Engineer: The target is the sulfurtransferase complex subunit TusB from Oceanospirillaceae: MSNETLHILSKGPGSADLFSKCLMTLNENDHLLLIEDGVYWATKGVAEALDSIPCSVSLLKADLEARGVSNTLGNVVDDNEFVNLTANYKRSISWF

The starting minibinder is: DRLVEEVIRELGLNEEEAEFARKLYSYIREGAAKADIRELLERDPGLRELLKITAVGPTPKEVVEFARATKEGRRLYRRLWRAFTKYFRVSS

The two are predicted to dock like this:
Amino acid sequence: MSNETLHILSKGPGSADLFSKCLMTLNENDHLLLIEDGVYWATKGVAEALDSIPCSVSLLKADLEARGVSNTLGNVVDDNEFVNLTANYKRSISWF
Amino acid sequence: DRLVEEVIRELGLNEEEAEFARKLYSYIREGAAKADIRELLERDPGLRELLKITAVGPTPKEVVEFARATKEGRRLYRRLWRAFTKYFRVSS
């Protein structure tokens, strides 16, 4: 399975237009990484927006800890896994 | 331009770390210049003003090896990556 695009989204639910545009670009070989305020998309009550995503979804641990966010959907990744993600996809697209 | 040098000074990077920061910045800038999103922007020019995106290729092995060697290196890489992509987009 080819690792095509890493998508990194840093805006939370207050930026629904950006989120929607990001979702329109995702395919099965991609990976969505939520950072900064983007981690709020994975919280209960909001995370239904993630149900239609065709690929893996990860959340940066440092940003969850900084915001006191827990009980999220998706995979929590640390700094080592962050490095691996940016190295293991053909390209990274950052959505800010 | 001044972004990478400001970040180097702000984080107190030594010369070896500074050299990696400059190389990482160069990769981010080069990837943005090669962005295969240009067709998307041509079809919807308004996205240029509203959509803040960058595109870069995979991080080179020597940068990865530096970043993974220590907890501090992994944190430095993450901080630089986030600073460069965020700051680059803010200035556009």

Analyst: All structures and binding outcomes here are computed by a model rather than measured.

Engineer: The first step pairs L40F in the binder's helix 3 with K86H in helix 6. What happens?

Analyst: The pair is predicted to diminish binding, so the starting design remains the parent. L40 has no steady target contact, whereas F40 rests against target T25 and I93. H86 still touches target F96 but loses lysine's salt bridge to target E36, which may outweigh the added packing.

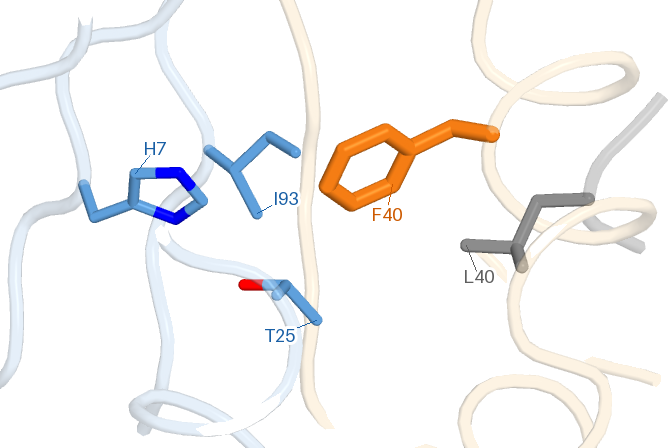
L40F near target H7, T25 and I93, with the old binder laid onto the new pose, the old side chain gray, the new one orange and target residues blue. Dashes in these pictures mark polar contacts in a single prediction; only those that persist from model to model count as bonds in the text.

Engineer: What about L51M in helix 4 with A55L in the following loop?

Analyst: That ranks worse and is dropped. Neither residue at binder position 51 holds a steady contact. A55 only grazes target S92 and I93, while L55 packs against target R91 and I93. The extra packing doesn't explain the decline.

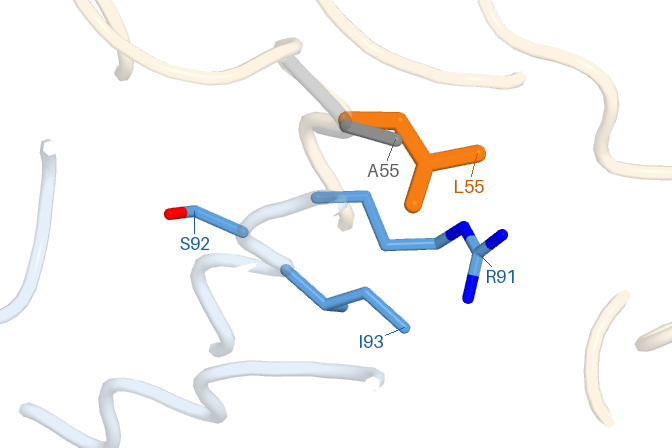
A55L beside target R91, S92 and I93.

Engineer: And L40F together with the loop replacement T59P?

Analyst: This is predicted to boost binding, and both enter the parent. Unlike L40, F40 reaches target T25, R91 and I93. P59 lies against target T86 and A87, giving up threonine's backbone hydrogen bond to T86. Binder E39 gains a salt bridge to target R91, and binder K52 switches its backbone pairing from target F96 to S94. A broader aromatic surface and a stiffer loop could both contribute.

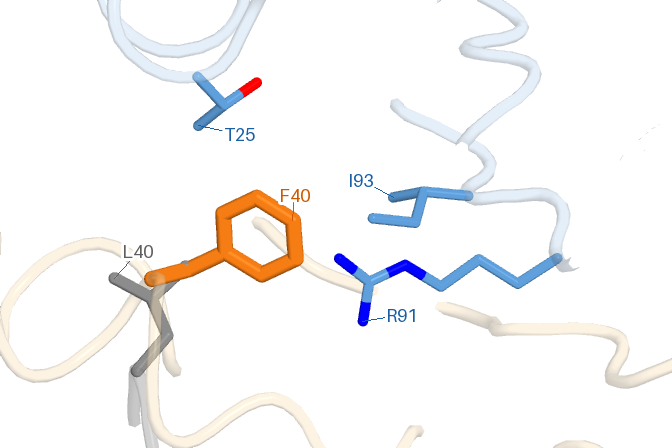
L40F with target T25, R91 and I93, the old binder laid onto the new pose.

Engineer: How do G57D in the loop and W81Y in helix 6 fare?

Analyst: They are predicted to be harmful, so the parent stays. G57 forms a backbone hydrogen bond with target K90, which D57 merely brushes. W81 covers target I8, F82, T86 and S92; the smaller tyrosine keeps F82 and T86 and hydrogen bonds to S92, but no longer reaches I8. Either loss could matter.

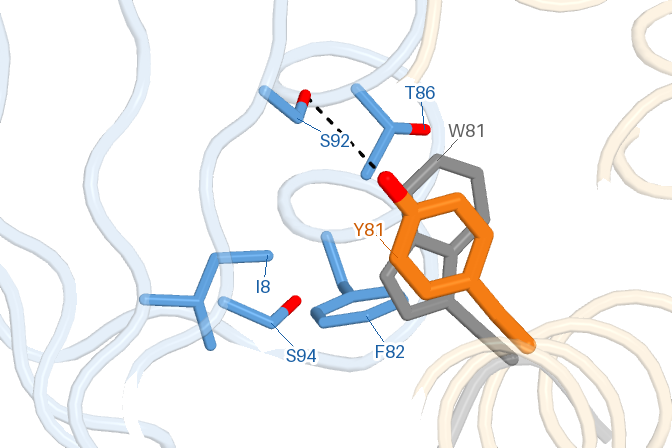
W81Y among target I8, F82, T86, S92 and S94.

Engineer: What does K86H do alone?

Analyst: It ranks about level with the parent and isn't kept. Lysine's salt bridge to target E36 gives way to histidine packing on target F96. Histidine is mostly uncharged at neutral pH, and its ring contact may compensate in this pose.

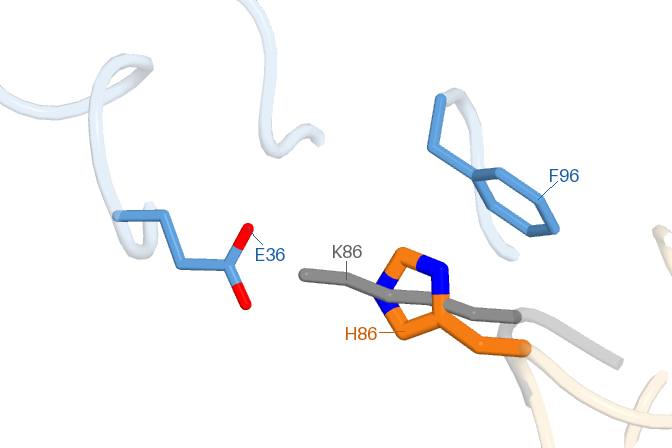
K86H beside target E36 and F96.

Engineer: Staying in helix 6, what about R82I?

Analyst: That replacement is predicted to be helpful and is carried forward. R82 touches target I35 and forms salt bridges with target E36 and D63. I82 keeps only the I35 packing, and binder W81 loses target I8. Those losses don't explain a gain, though a compact hydrophobic residue may suit the surface around I35 better than a flexible charge that is costly to strip of water.

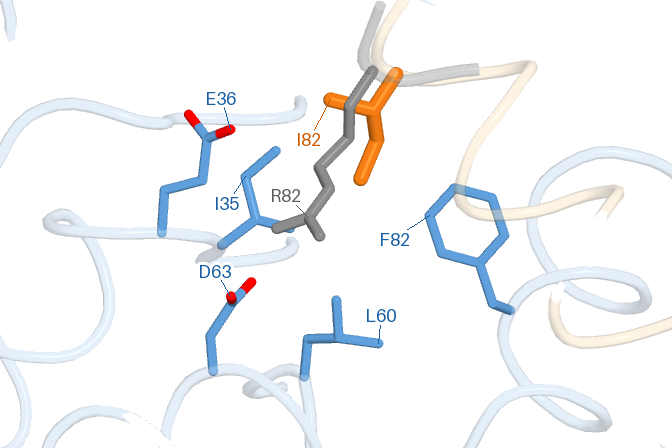
R82I with target I35, E36, L60, D63 and F82.

Engineer: Next comes I37V, in a binder loop, with K86H.

Analyst: The pair is predicted to be harmless but no help, leaving the parent unchanged. Binder position 37 has no steady contact either way. H86 retains target F96 and loses the bridge to target E36, with no evident net cost here.

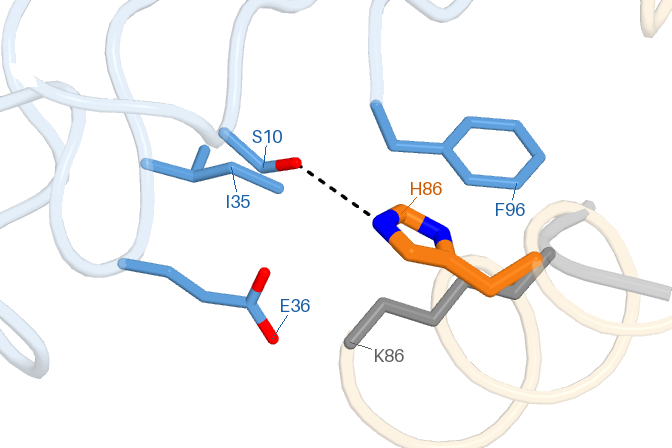
K86H near target S10, I35, E36 and F96.

Engineer: What follows from L50M in helix 4 and R68E in helix 5?

Analyst: Predicted binding diminishes, and neither is kept. L50 touches target L18 and K21, but M50 holds only K21. R68 hydrogen bonds to target N84, whereas the shorter, oppositely charged E68 just skims target V83 and N84. The binder loop's backbone pairing also shifts, so the cause is unresolved.

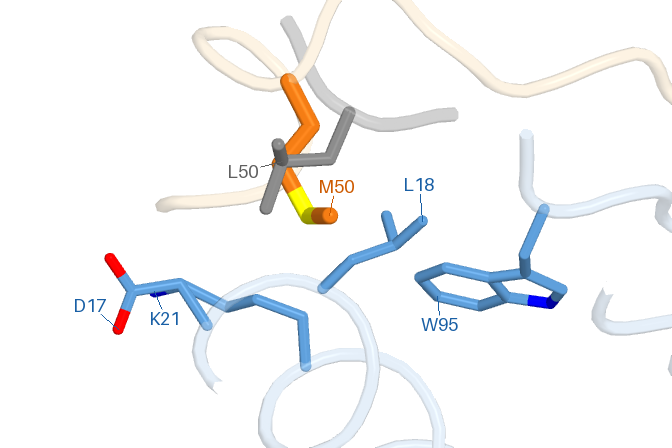
L50M among target D17, L18, K21 and W95.

Engineer: How about F40I with K86D?

Analyst: The design ranks worse and is set aside. Where F40 spans target T25, R91 and I93, I40 reaches only I93. D86 still meets target F96, but puts a negative charge where lysine pairs with target E36. Reduced packing and charge repulsion are both plausible costs.

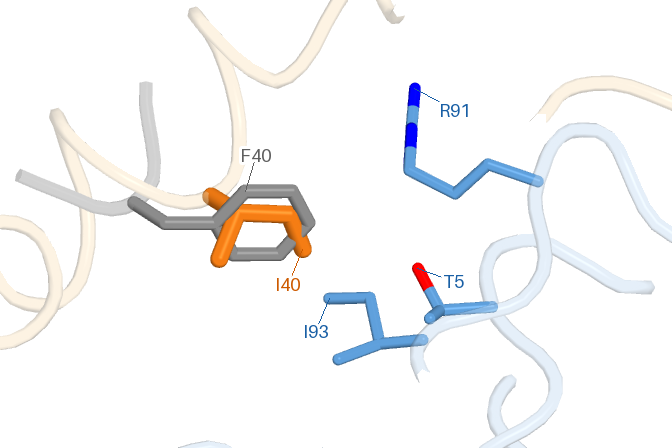
F40I with target T5, R91 and I93, the old binder laid onto the new pose.

Engineer: And A55V with K86R?

Analyst: There is essentially no change in rank, so the parent stands. V55 keeps alanine's backbone hydrogen bond to target S92, a bond that uses no side-chain atoms. R86 preserves the positive charge, the bridge to target E36 and the packing on target F96, which fits the similar outcome.

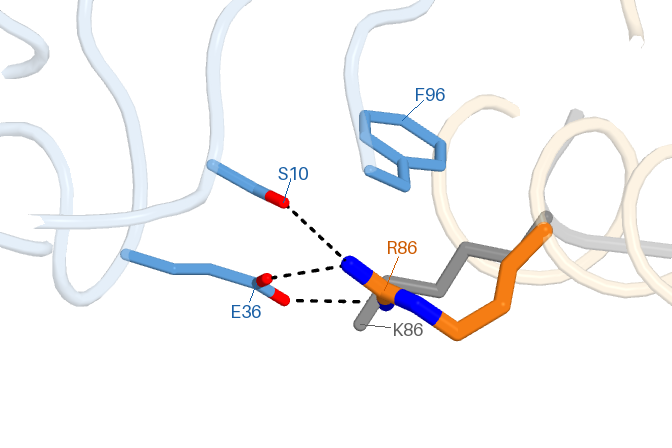
K86R beside target S10, E36 and F96.

Engineer: What do L3V in helix 1 and G57P in the loop do?

Analyst: Together they are predicted to boost binding, and both join the parent. Binder position 3 makes no steady target contact before or after. P57 loses glycine's backbone bond to target K90, only grazing K90 and R91. Meanwhile, binder K52 and T54 gain backbone bonds to target F96 and S94, and binder I53 meets target W95. Proline may steady this loop arrangement, though its effect isn't separated from that of L3V.

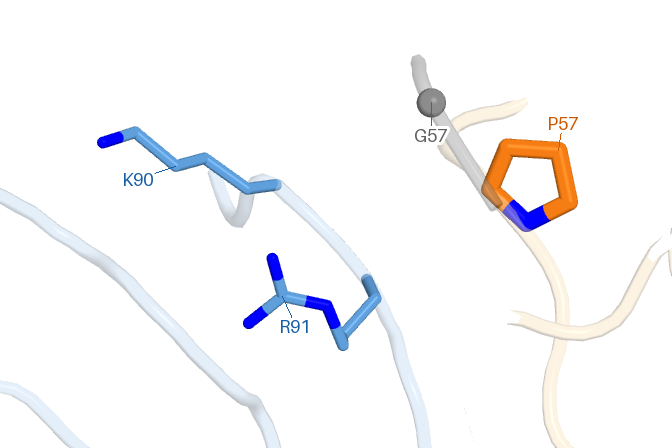
G57P next to target K90 and R91.

Engineer: How does K86H alone fare on this parent?

Analyst: It ranks far worse and is rejected. Again the packing on target F96 survives and the bridge to target E36 goes. Since the same replacement is neutral on an earlier parent, the value of that charge seems to depend on the surrounding design. The local contacts don't explain the size of the drop.

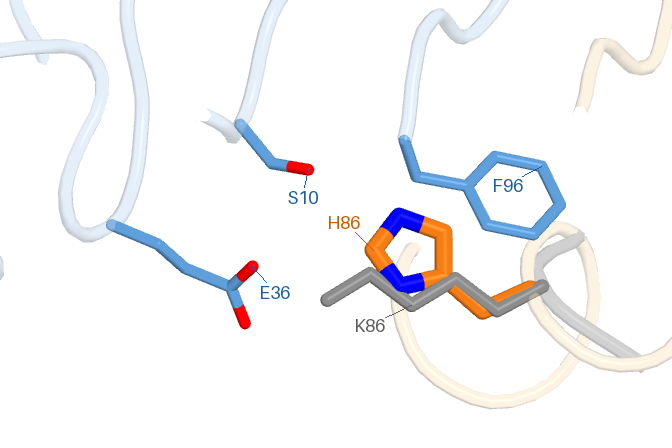
K86H with target S10, E36 and F96.

Engineer: What about R75Y and R78K, both in helix 6?

Analyst: They are predicted to diminish binding sharply, so both arginines stay. Binder position 75 hardly touches target D79 either way. K78 keeps arginine's packing on target L60, D79 and F82 and its bridge to D79, so these contacts offer no explanation. Binder W81 does lose target I8 and S92, suggesting that the helix sits differently.

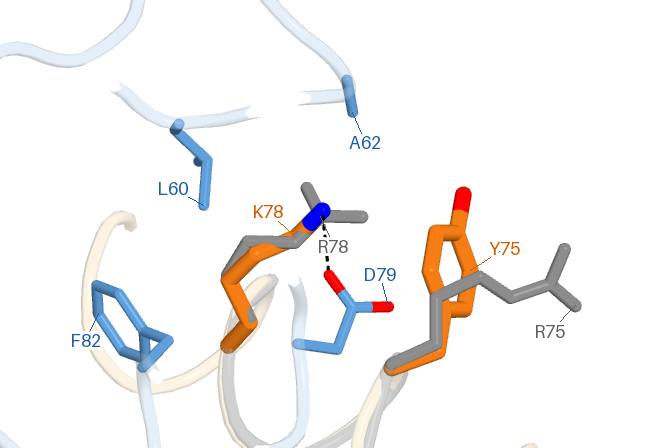
R78K and R75Y near target L60, A62, D79 and F82.

Engineer: And R74T, in the same helix?

Analyst: That is predicted to be very harmful and is discarded. R74 lies across target D79, N80 and V83, while the short threonine misses N80. Binder A67 also loses target V83, and binder W81 loses target I8 and S92, although binder T85 gains a hydrogen bond to target S94. Arginine's long side chain may help seat the whole helix.

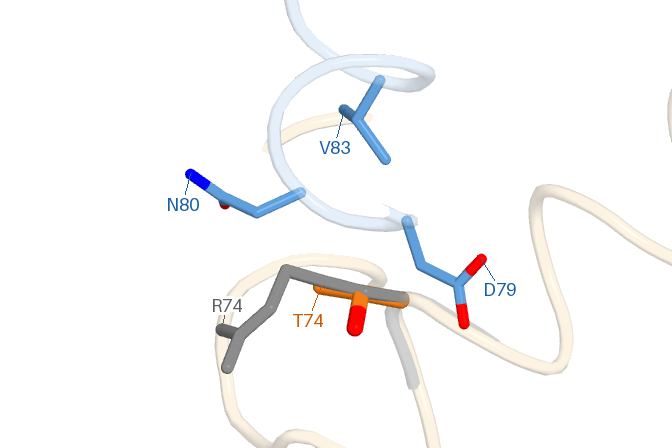
R74T beside target D79, N80 and V83.

Engineer: What happens with the loop replacements I37Y and I53N?

Analyst: The design ranks better and becomes the parent. Neither new residue has a steady target contact, and the packing of I53 on target W95 disappears. Elsewhere, binder E39 gains a bridge to target K90, though it also nears the like-charged target E4. Binder R43 reaches target N27, and binder K52 releases target F96. Any benefit seems indirect, perhaps through a shifted pose.

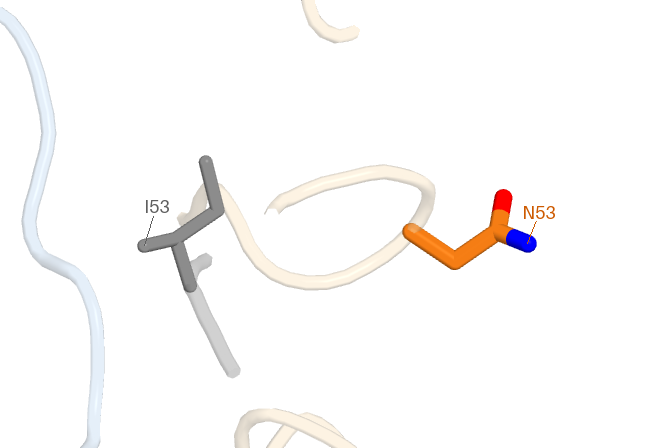
I53N, with the old binder laid onto the new pose and no target residue close enough to draw.

Engineer: Now K86H with S92Q, at the binder's C terminus?

Analyst: This pair is predicted to be harmful and isn't adopted. Both K86 and H86 rest on target F96, and this parent has no bridge from that position to lose. Binder S92 brushes target K21, while Q92 has no lasting contact. Binder E39, R43 and L51 lose target K90, N27 and T25, respectively, which may matter more than either local change.

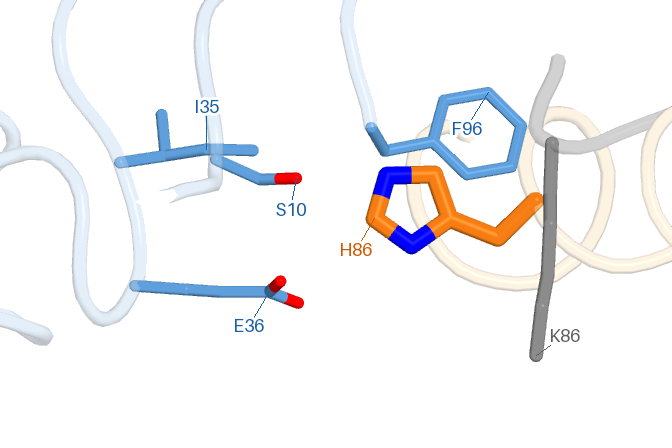
K86H among target S10, I35, E36 and F96.

Engineer: What if N53I restores the loop's isoleucine?

Analyst: It ranks worse, so N53 stays. I53 regains target W95 and binder K52 pairs with target F96 again, but those same contacts of binder E39, R43 and L51 vanish. This isolates position 53: with Y37 present, the predictions prefer asparagine. A hydrophobic residue here may gain its own contact at the expense of the wider fit.

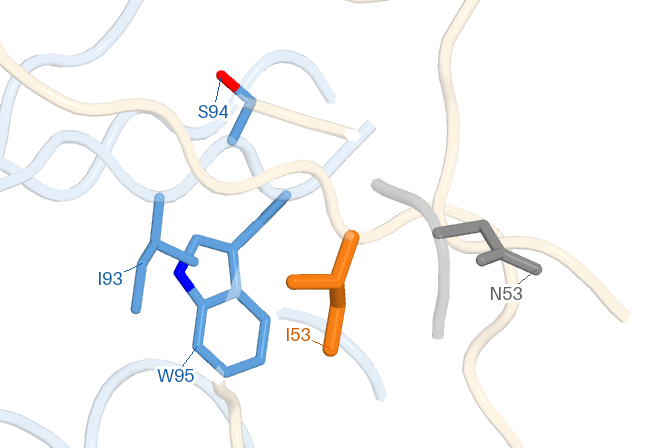
N53I with target I93, S94 and W95, the old binder laid onto the new pose.

Engineer: How do L50T in helix 4 and K52N in the loop fare?

Analyst: Predicted binding falls steeply, and the parent is retained. L50 packs against target K21 and W95, whereas the smaller, polar T50 holds neither. Binder position 52 has no steady contact in either form. Lost hydrophobic packing is a likely cause, though K52N may contribute, and the contacts with target K90, N27 and T25 disappear again.

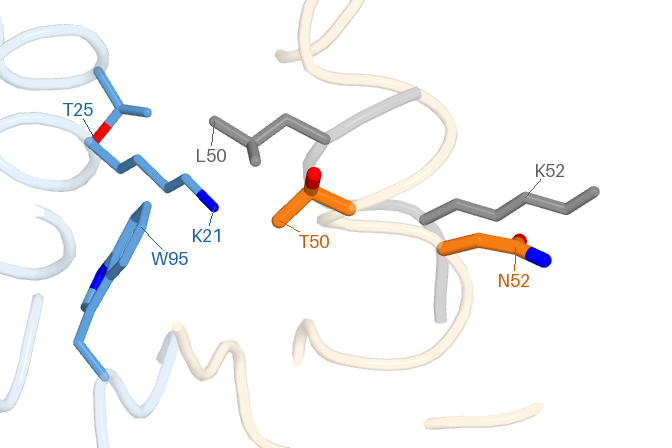
L50T and K52N near target K21, T25 and W95.

Engineer: Which design is best overall?

Analyst: The one carrying L3V, I37Y, L40F, I53N, G57P, T59P and R82I. It ranks far better than the start and has a confidently predicted interface. Its sequence is: DRVVEEVIRELGLNEEEAEFARKLYSYIREGAAKADYREFLERDPGLRELLKNTAVPPPPKEVVEFARATKEGRRLYRRLWIAFTKYFRVSS

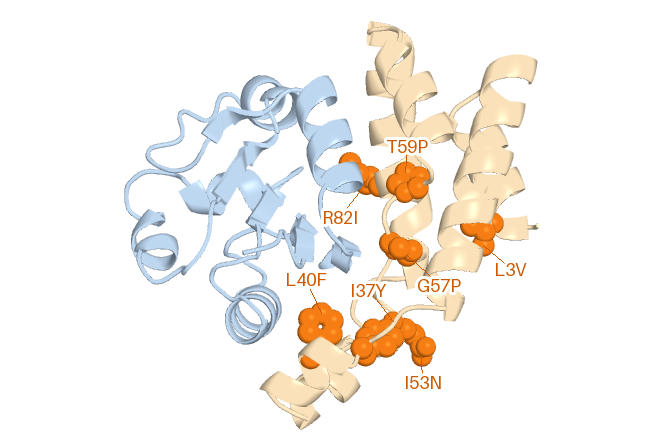
The whole final complex, with the target pale blue, the binder pale orange and side chains that differ from the start as orange spheres.

Engineer: So what does this target want from a binder?

Analyst: The predictions favor hydrophobic cover around the target's C-terminal strand. Binder F40 lays an aromatic ring on target R91 and I93, while binder leucines 47, 50 and 51 collectively cover target K21, T25, I93 and W95. Binder V56 and V90 make backbone bonds to target S92 and S94, and the acidic binder E39 pairs with target K90 and R91. The preferred binder loop has a polar N53 and prolines at 57 and 59, though neither proline is tested alone.

Along binder helix 6, they favor long arginines at 74 and 78 by target D79, aromatics at 77 and 81 over target F82 and T86, a compact hydrophobe at 82 against target I35, and lysine or arginine at 86 beside target F96. Binder R68 adds a hydrogen bond to target N84.

The clearest replacements to avoid are R74T, N53I and, in the later parents, K86H. Paired steps also argue, less directly, against smaller residues at binder positions 40, 50, 78 and 81, and acidic ones at 57, 68 and 86. An added contact alone doesn't ensure better predicted binding, and a replacement that is harmless in one parent can be costly in another.